The target was a DUF5397 family protein from Acidithiobacillus.

Target sequence: MPPLLENVLYNHEIRRVPMQPHIAGFPHPELIGTFRQFGPFGIPYQILKEGHDTVKGWTVEIEVPQTGERLEYPLKDALDDPEAR

Starting antibody Fv, with heavy and light chains each numbered sequentially: VH: EVQLVESGGGLVQPGGSLRLSCVASGLTYNFNAMSWVRQAPGKGLEWVSAISYNGAYIYYSDSVKGRFTISRDSSMNTLYLQMDSLRVEDTAVYFCARHELVLPKERGSASIFLGYWGQGTLVTVSS VL: QSVVTQPPSVSAAPGQKVTISCSGGSFDLGKYQISWYQQLPGTAPKLLIYDNNKRASGIPDRFSGSKSGTSATLDITGLQTGDEADYYCGTTDSKRSEVVFGGGTKLTVL

Here is the predicted structure of the unmutated complex.
Amino acid sequence: MPPLLENVLYNHEIRRVPMQPHIAGFPHPELIGTFRQFGPFGIPYQILKEGHDTVKGWTVEIEVPQTGERLEYPLKDALDDPEAR
Amino acid sequence: EVQLVESGGGLVQPGGSLRLSCVASGLTYNFNAMSWVRQAPGKGLEWVSAISYNGAYIYYSDSVKGRFTISRDSSMNTLYLQMDSLRVEDTAVYFCARHELVLPKERGSASIFLGYWGQGTLVTVSS
Amino acid sequence: QSVVTQPPSVSAAPGQKVTISCSGGSFDLGKYQISWYQQLPGTAPKLLIYDNNKRASGIPDRFSGSKSGTSATLDITGLQTGDEADYYCGTTDSKRSEVVFGGGTKLTVL
């Protein structure tokens, strides 16, 4: 789901221009694949992919390796969480 | 079902050392951070130190930093507090407490709180 | 320098309601989850409320919590003499990696 090189052309058609990068609206694609933990006193989770842009802000889909659970989690909380060590 | 039992408290002179232990039973060791919380006679609760489930994150209050060392041994379900350079103001009942984490449901945040507490062990620092 | 403030004491008669507040001054409680603890005389604290308003197992529904803006409250209705205890609010300060307690409130049931 990350932004891709799109078929955007300088030249006429699909010509010599790489696709215009278009942000899919998810503000932190660099977080995808990374591990954080639920605060310093929590356990690790992995950010699997972007979630949804809701009225309360973006979400991410995460997985908790120790339990195998997957859930949708607020991006703002993920940004505040420390890296898993 | 979950039980936390502290031990190792006692009377010690200023400048002395004491090691507290907290043994957990039940299903307490899987994914939980642990804390020490103390309460001086007639006073409120004061957080002392915490350690993450795997020991990677360790935190101390300023009042004990440099004098106390928290550690844990997952194979023995045991939490420790090594207290060095003890002072009269360290006199308190010391509780161990297990952090509980409730995973968020849907688009909520995680909840973290002290869900289980031991009975406490008294440390008295006096000449 | 944030201090989590609770009234030092509250009192009411059996059957009545009390409200215990928890506020942070410069410590913004609105950013954190709030828990409440009961400490009966001579005993260890026990969890009453977590996640602002969820009751711990075995806690009767006459205990309720809420959070509004930068303050939180614990309401106890139908007061009983056995509710006489010290009550603490608490939270995890994710920015400073500390556990923070309020100063405590002594409830007297007259």

Nothing was measured in a lab: the structures came from a prediction model, and every effect was judged by how it rated the interface.

## Mutant 1: heavy R107→K

Heavy R107→K, in CDR-H3, left predicted binding about where it was in the starting design. The arginine had rested against target T59 and E72 and formed a salt bridge with E72. Lysine kept the positive charge but found no steady partner, which suggests that the bridge contributed little. The starting design remained the incumbent.

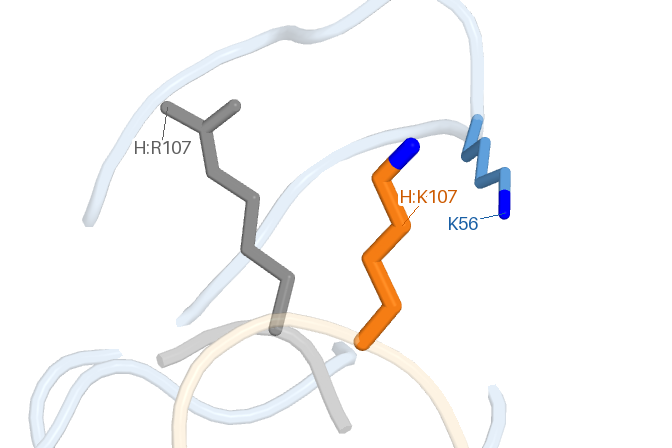
Heavy R107→K near target K56, with the old binder laid onto the new pose; in the close-ups the old side chain is gray, the new one orange and target residues blue. Only one of the repeated predictions is pictured each time, with dashes for its possible hydrogen bonds; the description keeps to bonds found in a majority of the models.

## Mutant 2: heavy F31→Y and E106→D

With heavy F31→Y in CDR-H1 and heavy E106→D in CDR-H3, predicted binding was weaker. F31 had lain against target I43 and Q66, whereas the tyrosine kept only Q66. Neither acid at heavy 106 held a steady contact. Heavy I112 gained packing on target F41, and light S97 on target P40. Losing the hydrophobic contact with I43 may have been the cost, but the changes were not tested separately. Both were dropped.

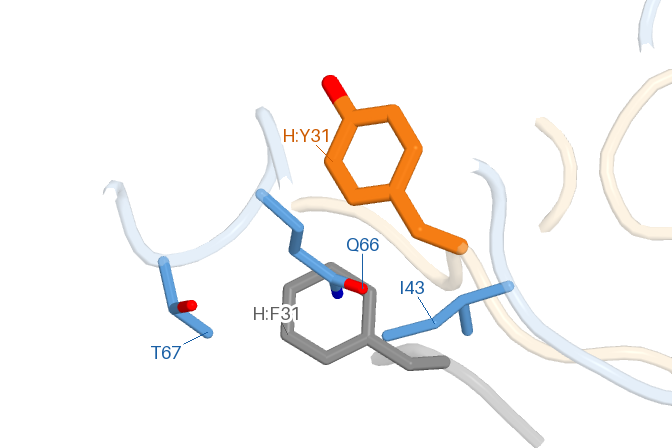
Heavy F31→Y with target I43, Q66 and T67.

## Mutant 3: light E98→R

Reversing a charge in CDR-L3 with light E98→R gave stronger predicted binding, and this mutant became the incumbent. The glutamate had made no steady contact, and the arginine only grazed target F41. Elsewhere, heavy E106 settled against target L71 and hydrogen-bonded to the backbone of target E72, despite nearing that residue's like charge. The benefit may have been indirect, through loop positioning or overall charge, since the arginine's own contact hardly explained it.

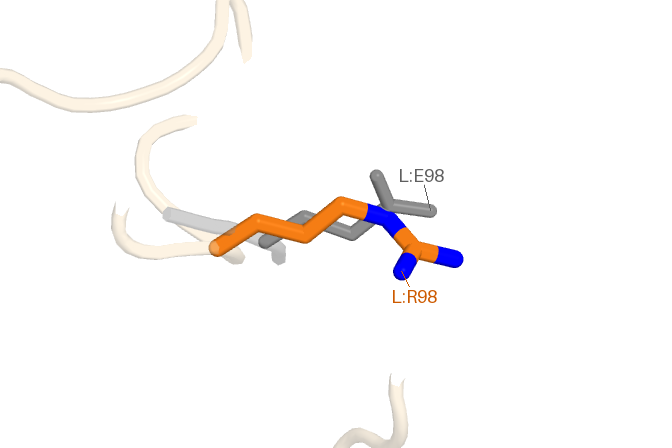
Light E98→R, with no target residue close enough to be drawn.

## Mutant 4: heavy H99→F and L101→T

Heavy H99→F and L101→T, both in CDR-H3, together strengthened predicted binding and were carried forward. Like the histidine, F99 sat against target F41, now offering a wholly nonpolar ring to that aromatic side chain. T101 kept the leucine's contacts with target F38 and I43 and added a hydrogen bond to the I43 backbone. Threonine can suit such a spot on a strand, having a methyl for packing and a hydroxyl for an exposed peptide group.

The pose also shifted. Heavy N32 gained a hydrogen bond to target Q66, heavy Y53 reached target A84, and heavy I112 met target F38. Heavy Y57 lost its packing on target P40 and R85, and heavy E106 left target L71. With so much moving, neither change could be credited alone.

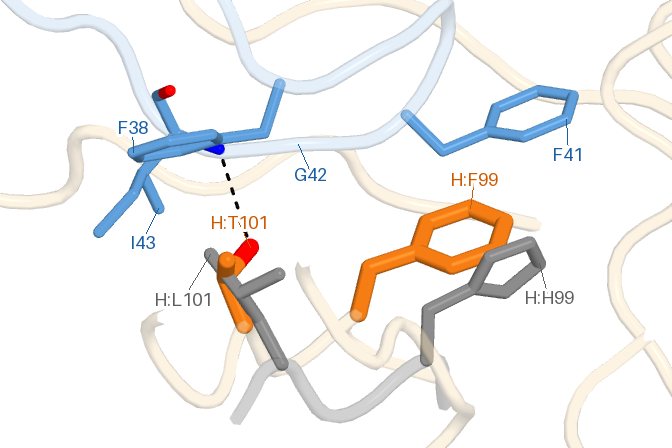
Heavy H99→F and L101→T with target F38, F41, G42 and I43.

## Mutant 5: light S97→A

Predicted binding was essentially unchanged by light S97→A in CDR-L3, so the incumbent stayed. Serine and alanine both lay against target P40. A proline ring offers a nonpolar surface, and the serine hydroxyl was apparently not needed there.

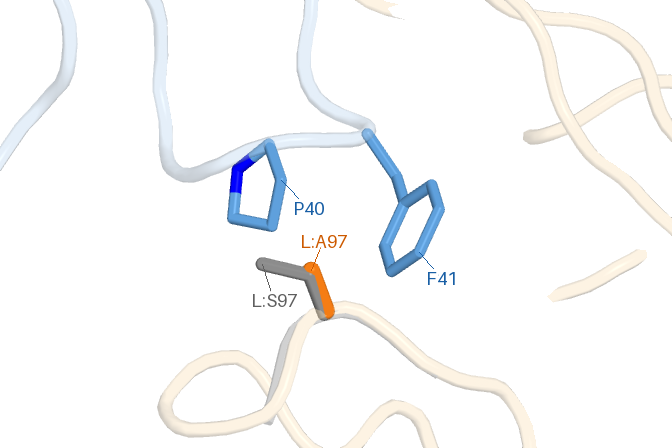
Light S97→A with target P40 and F41, the old binder laid onto the new pose.

## Mutant 6: heavy Y57→A

Heavy Y57→A, in CDR-H2, made no clear difference to predicted binding and was not kept. The tyrosine had covered target Q37 and P82 and hydrogen-bonded to the backbone of target E83. Alanine had no steady contact at all. These interactions, mostly with the target's C-terminal tail, looked substantial in the structure but were apparently dispensable.

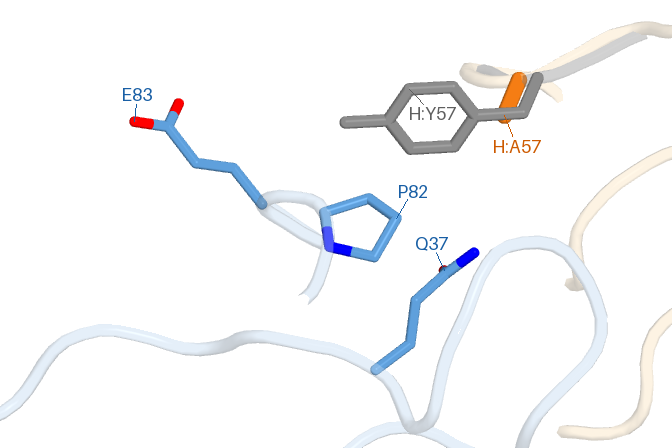
Heavy Y57→A with target Q37, P82 and E83.

## Mutant 7: light S94→N

Light S94→N in CDR-L3 came out level with the incumbent in predicted binding and was set aside. The larger amide leaned on target P40 as the serine had, without adding a hydrogen bond to the target. Light V99 gained packing on target F41 while heavy Y53 lost target A84, with no evident net benefit.

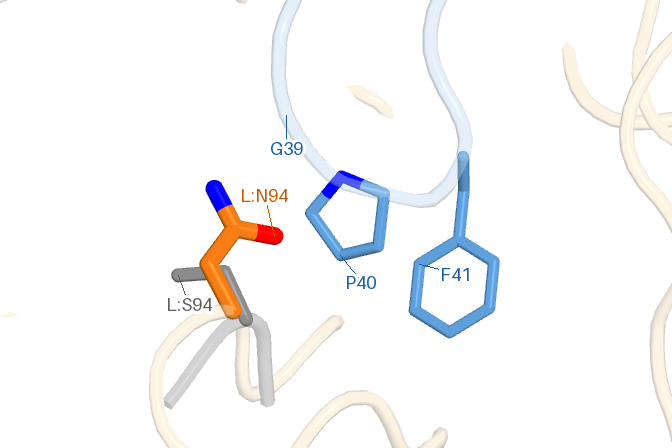
Light S94→N with target G39, P40 and F41.

## Mutant 8: light S97→Y

Placing an aromatic ring in CDR-L3 with light S97→Y left predicted binding much the same, and the serine stayed. Tyrosine often stacks well on proline, but here it simply kept the existing contact with target P40. Since alanine had done equally well, this position seemed tolerant of side-chain size.

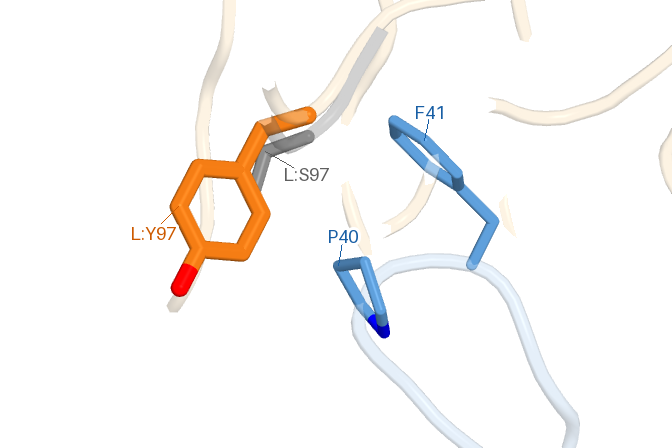
Light S97→Y with target P40 and F41.

## Mutant 9: heavy S52→P

Heavy S52→P in CDR-H2 had no appreciable effect on predicted binding and was not adopted. Both residues only brushed target Q37 and P40, and proline has no polar side-chain group to engage the glutamine. Around it, heavy N32 gained packing on target I43 and heavy Y53 hydrogen-bonded to the backbone of target R85. Heavy Y57 lost its hold on target Q37 and the E83 backbone, so contacts were traded without a clear gain.

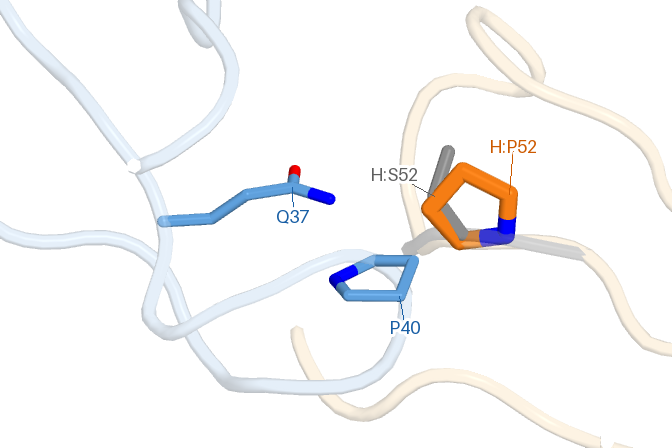
Heavy S52→P with target Q37 and P40, the old binder laid onto the new pose.

## Mutant 10: heavy F99→P

Predicted binding weakened with heavy F99→P in CDR-H3, and the incumbent was retained. The phenylalanine had packed against target F41, which proline scarcely reached. Heavy I112 also came away from target F38 and F41, and heavy Y53 from target A84. New packing of heavy Y57 on target P40 and a salt bridge from light R96 to target D81 did not compensate. Removing the aromatic ring and constraining the backbone at the base of the loop probably loosened the fit around F41.

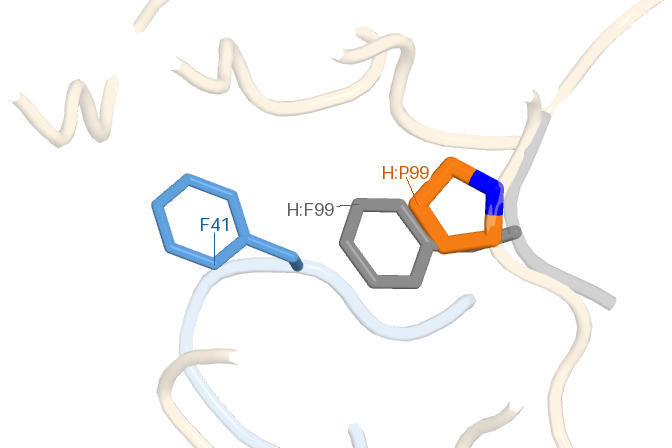
Heavy F99→P with target F41, the old binder laid onto the new pose.

## Mutant 11: heavy A33→L

Enlarging a CDR-H1 side chain with heavy A33→L produced weaker predicted binding, so the alanine stayed. Both residues touched target F41. With leucine, heavy W47 also met F41, heavy A56 met target R85, and the heavy F31 backbone hydrogen-bonded to target Q66. However, heavy Y53 lost target P44 and A84, and heavy I112 lost target G42. The likely reading is that alanine left room for the F41 ring, while leucine crowded it and disturbed the surrounding fit.

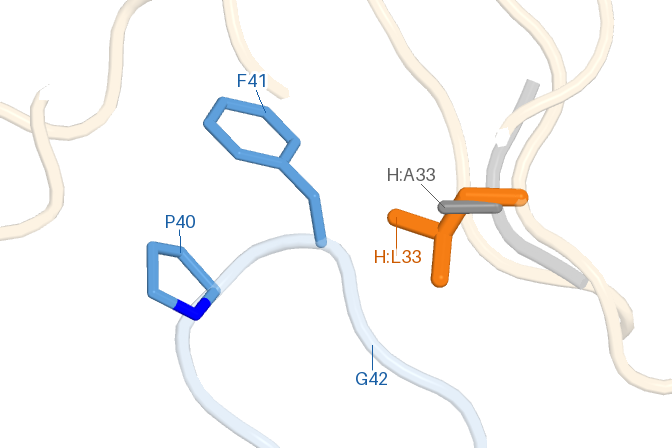
Heavy A33→L with target P40, F41 and G42.

## Mutant 12: heavy S52→N

Heavy S52→N in CDR-H2 made predicted binding stronger, and the mutant took over as incumbent. Where serine had only skimmed target Q37 and P40, asparagine formed a hydrogen bond with Q37. Its amide reaches farther than a serine hydroxyl and can both donate and accept, which suits a glutamine partner. Proline had brought no gain here, consistent with the benefit coming from a polar group of the right reach.

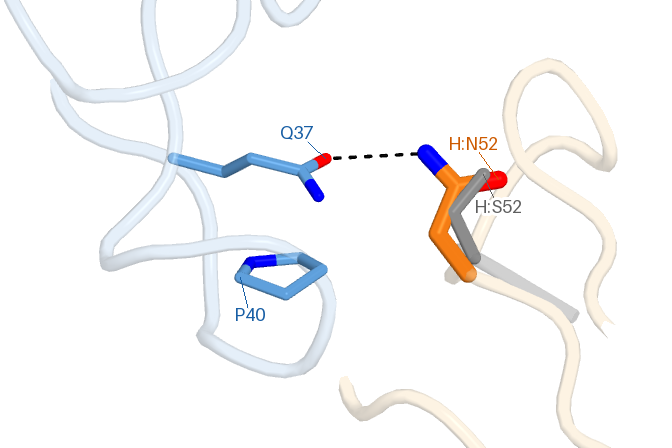
Heavy S52→N with target Q37 and P40.

## Mutant 13: heavy P104→N

Predicted binding was stronger with heavy P104→N, in the middle of CDR-H3, and the change was kept. The proline had rested on target L71. Asparagine made only a glancing contact there, but the neighboring heavy K105 now packed against L71, as the long hydrocarbon portion of a lysine can. Releasing the proline's backbone constraint may have let the loop settle better, since the asparagine's own contact did not account for the gain.

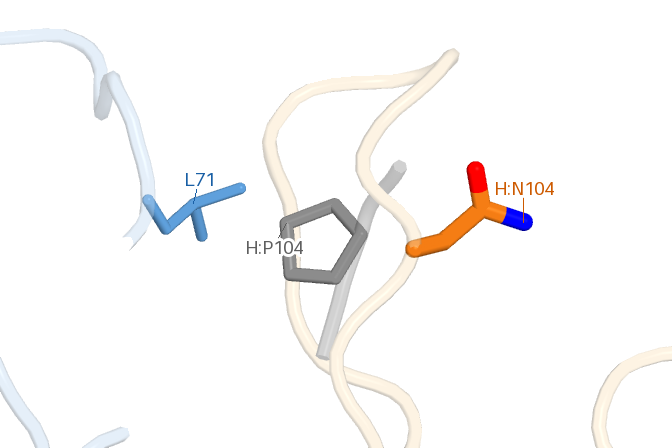
Heavy P104→N with target L71.

## Mutant 14: heavy Y53→F

Removing a hydroxyl in CDR-H2 with heavy Y53→F neither strengthened nor weakened predicted binding noticeably. Phenylalanine preserved the contact with target P44 and also reached target L5. The ring therefore seemed sufficient against the proline, and the extra hydrophobic contact brought no visible reward. The incumbent kept its tyrosine.

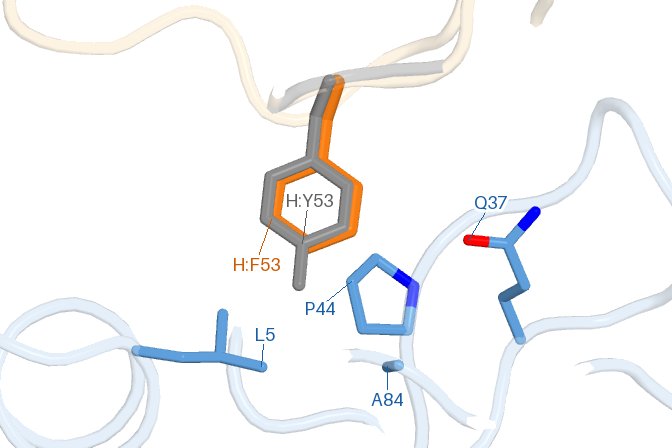
Heavy Y53→F with target L5, Q37, P44 and A84, the old binder laid onto the new pose.

## Mutant 15: light T92→L and V99→E

The CDR-L3 pair light T92→L and V99→E gave about the same predicted binding as the incumbent, and neither was kept. Leucine packed against target F41 as threonine had. The valine had been at the fringe of F41, and the glutamate, a poor match for a nonpolar ring, made no steady contact. Both changes may have been neutral, or their effects may have cancelled.

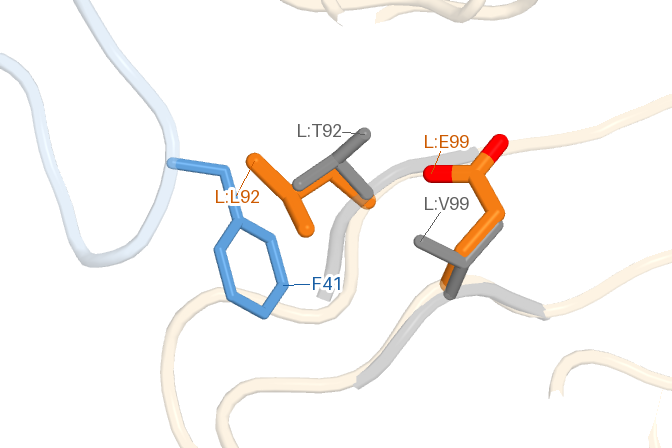
Light T92→L and V99→E with target F41, the old binder laid onto the new pose.

## Mutant 16: light S97→A

Light S97→A, now on the incumbent carrying heavy N52 and N104, left predicted binding unchanged in any clear way and was not taken up. Alanine again preserved the CDR-L3 contact with target P40. The intervening heavy-chain changes had apparently created no need for the hydroxyl.

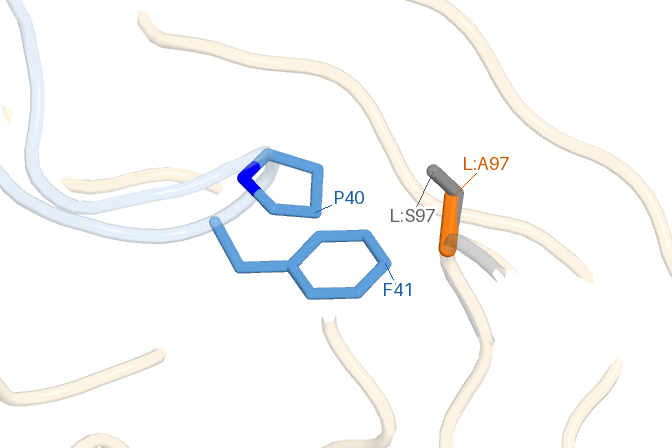
Light S97→A with target P40 and F41, the old binder laid onto the new pose.

## Mutant 17: heavy Y59→I and light T92→Y

Combining heavy Y59→I in CDR-H2 with light T92→Y in CDR-L3 weakened predicted binding, and both were discarded. Heavy Y59 had spanned target P40 and F41, but isoleucine reached only F41. Light Y92 still touched F41, with far more bulk than threonine. Heavy N32 lost its hydrogen bond to target Q66, heavy Y53 left target P44, and heavy I112 left F41, while heavy Y29 picked up target P3 and V8. Lost cover over P40, crowding at F41, or both could have been responsible.

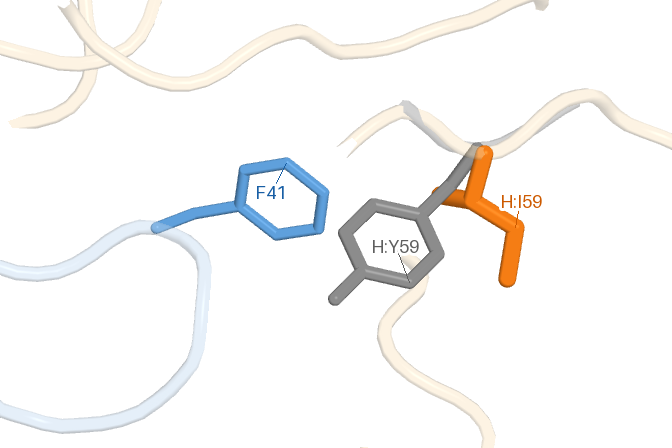
Heavy Y59→I with target F41, the old binder laid onto the new pose.

## Mutant 18: heavy I112→V

Shortening a CDR-H3 side chain with heavy I112→V kept predicted binding roughly level, so the incumbent stood. Isoleucine had contacted target F38, F41 and G42, and valine retained the latter two. Heavy T101, L103 and A110 also covered F38 in the incumbent, which may explain why that contact could be spared.

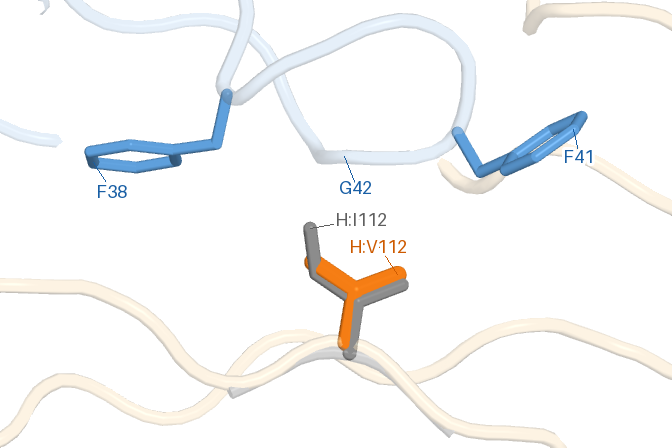
Heavy I112→V with target F38, F41 and G42.

## The overall best design

The best design was mutant 13, carrying light E98→R and heavy S52→N, H99→F, L101→T and P104→N. Its predicted binding was far stronger than that of the start, and its interface was modelled with confidence.

Final sequence: VH: EVQLVESGGGLVQPGGSLRLSCVASGLTYNFNAMSWVRQAPGKGLEWVSAINYNGAYIYYSDSVKGRFTISRDSSMNTLYLQMDSLRVEDTAVYFCARFETVLNKERGSASIFLGYWGQGTLVTVSS VL: QSVVTQPPSVSAAPGQKVTISCSGGSFDLGKYQISWYQQLPGTAPKLLIYDNNKRASGIPDRFSGSKSGTSATLDITGLQTGDEADYYCGTTDSKRSRVVFGGGTKLTVL

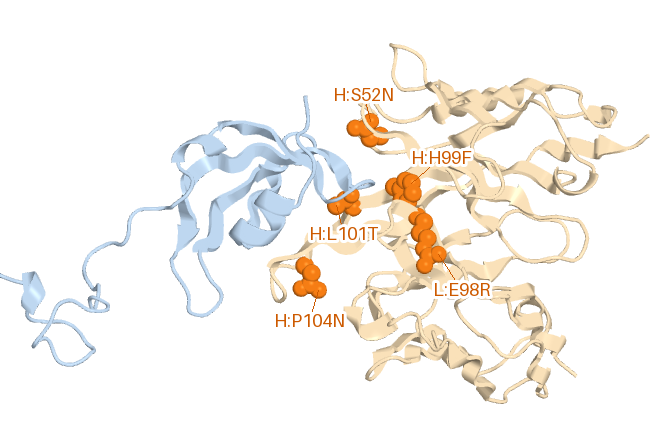
The whole final complex, with the target pale blue, the binder pale orange and side chains that differ from the start shown as orange spheres.

## What this target wants from a binder

Above all, the predictions favored a close, largely nonpolar fit around target F41 and its neighbors F38, P40, I43 and P44. Heavy A33, A50, Y59, F99 and I112 surrounded F41 together with light T92. The preferred arrangement had a small residue at heavy 33, an aromatic ring at heavy 99 and a branched hydrophobic residue at heavy 112, with either tyrosine or phenylalanine at heavy 53 against target P44.

Around that core, the favored design placed short polar side chains within hydrogen-bonding reach: heavy N52 to target Q37, heavy T101 to the target I43 backbone, and heavy N32 to target Q66. Only N52 was shown to help as a single change. Asparagine over proline at heavy 104, with heavy L103 and K105 covering target L71, and arginine over glutamate at light 98 were also favored, probably for indirect reasons.

The predictions argued against leucine at heavy 33 and proline at heavy 99. The pairs heavy F31→Y with E106→D, and heavy Y59→I with light T92→Y, were also disfavored, though the blame within each remained unresolved. There was little sign that the heavy R107 salt bridge or the heavy Y57 contacts were needed, and the substitutions tried at light 94 and 97 made no clear difference.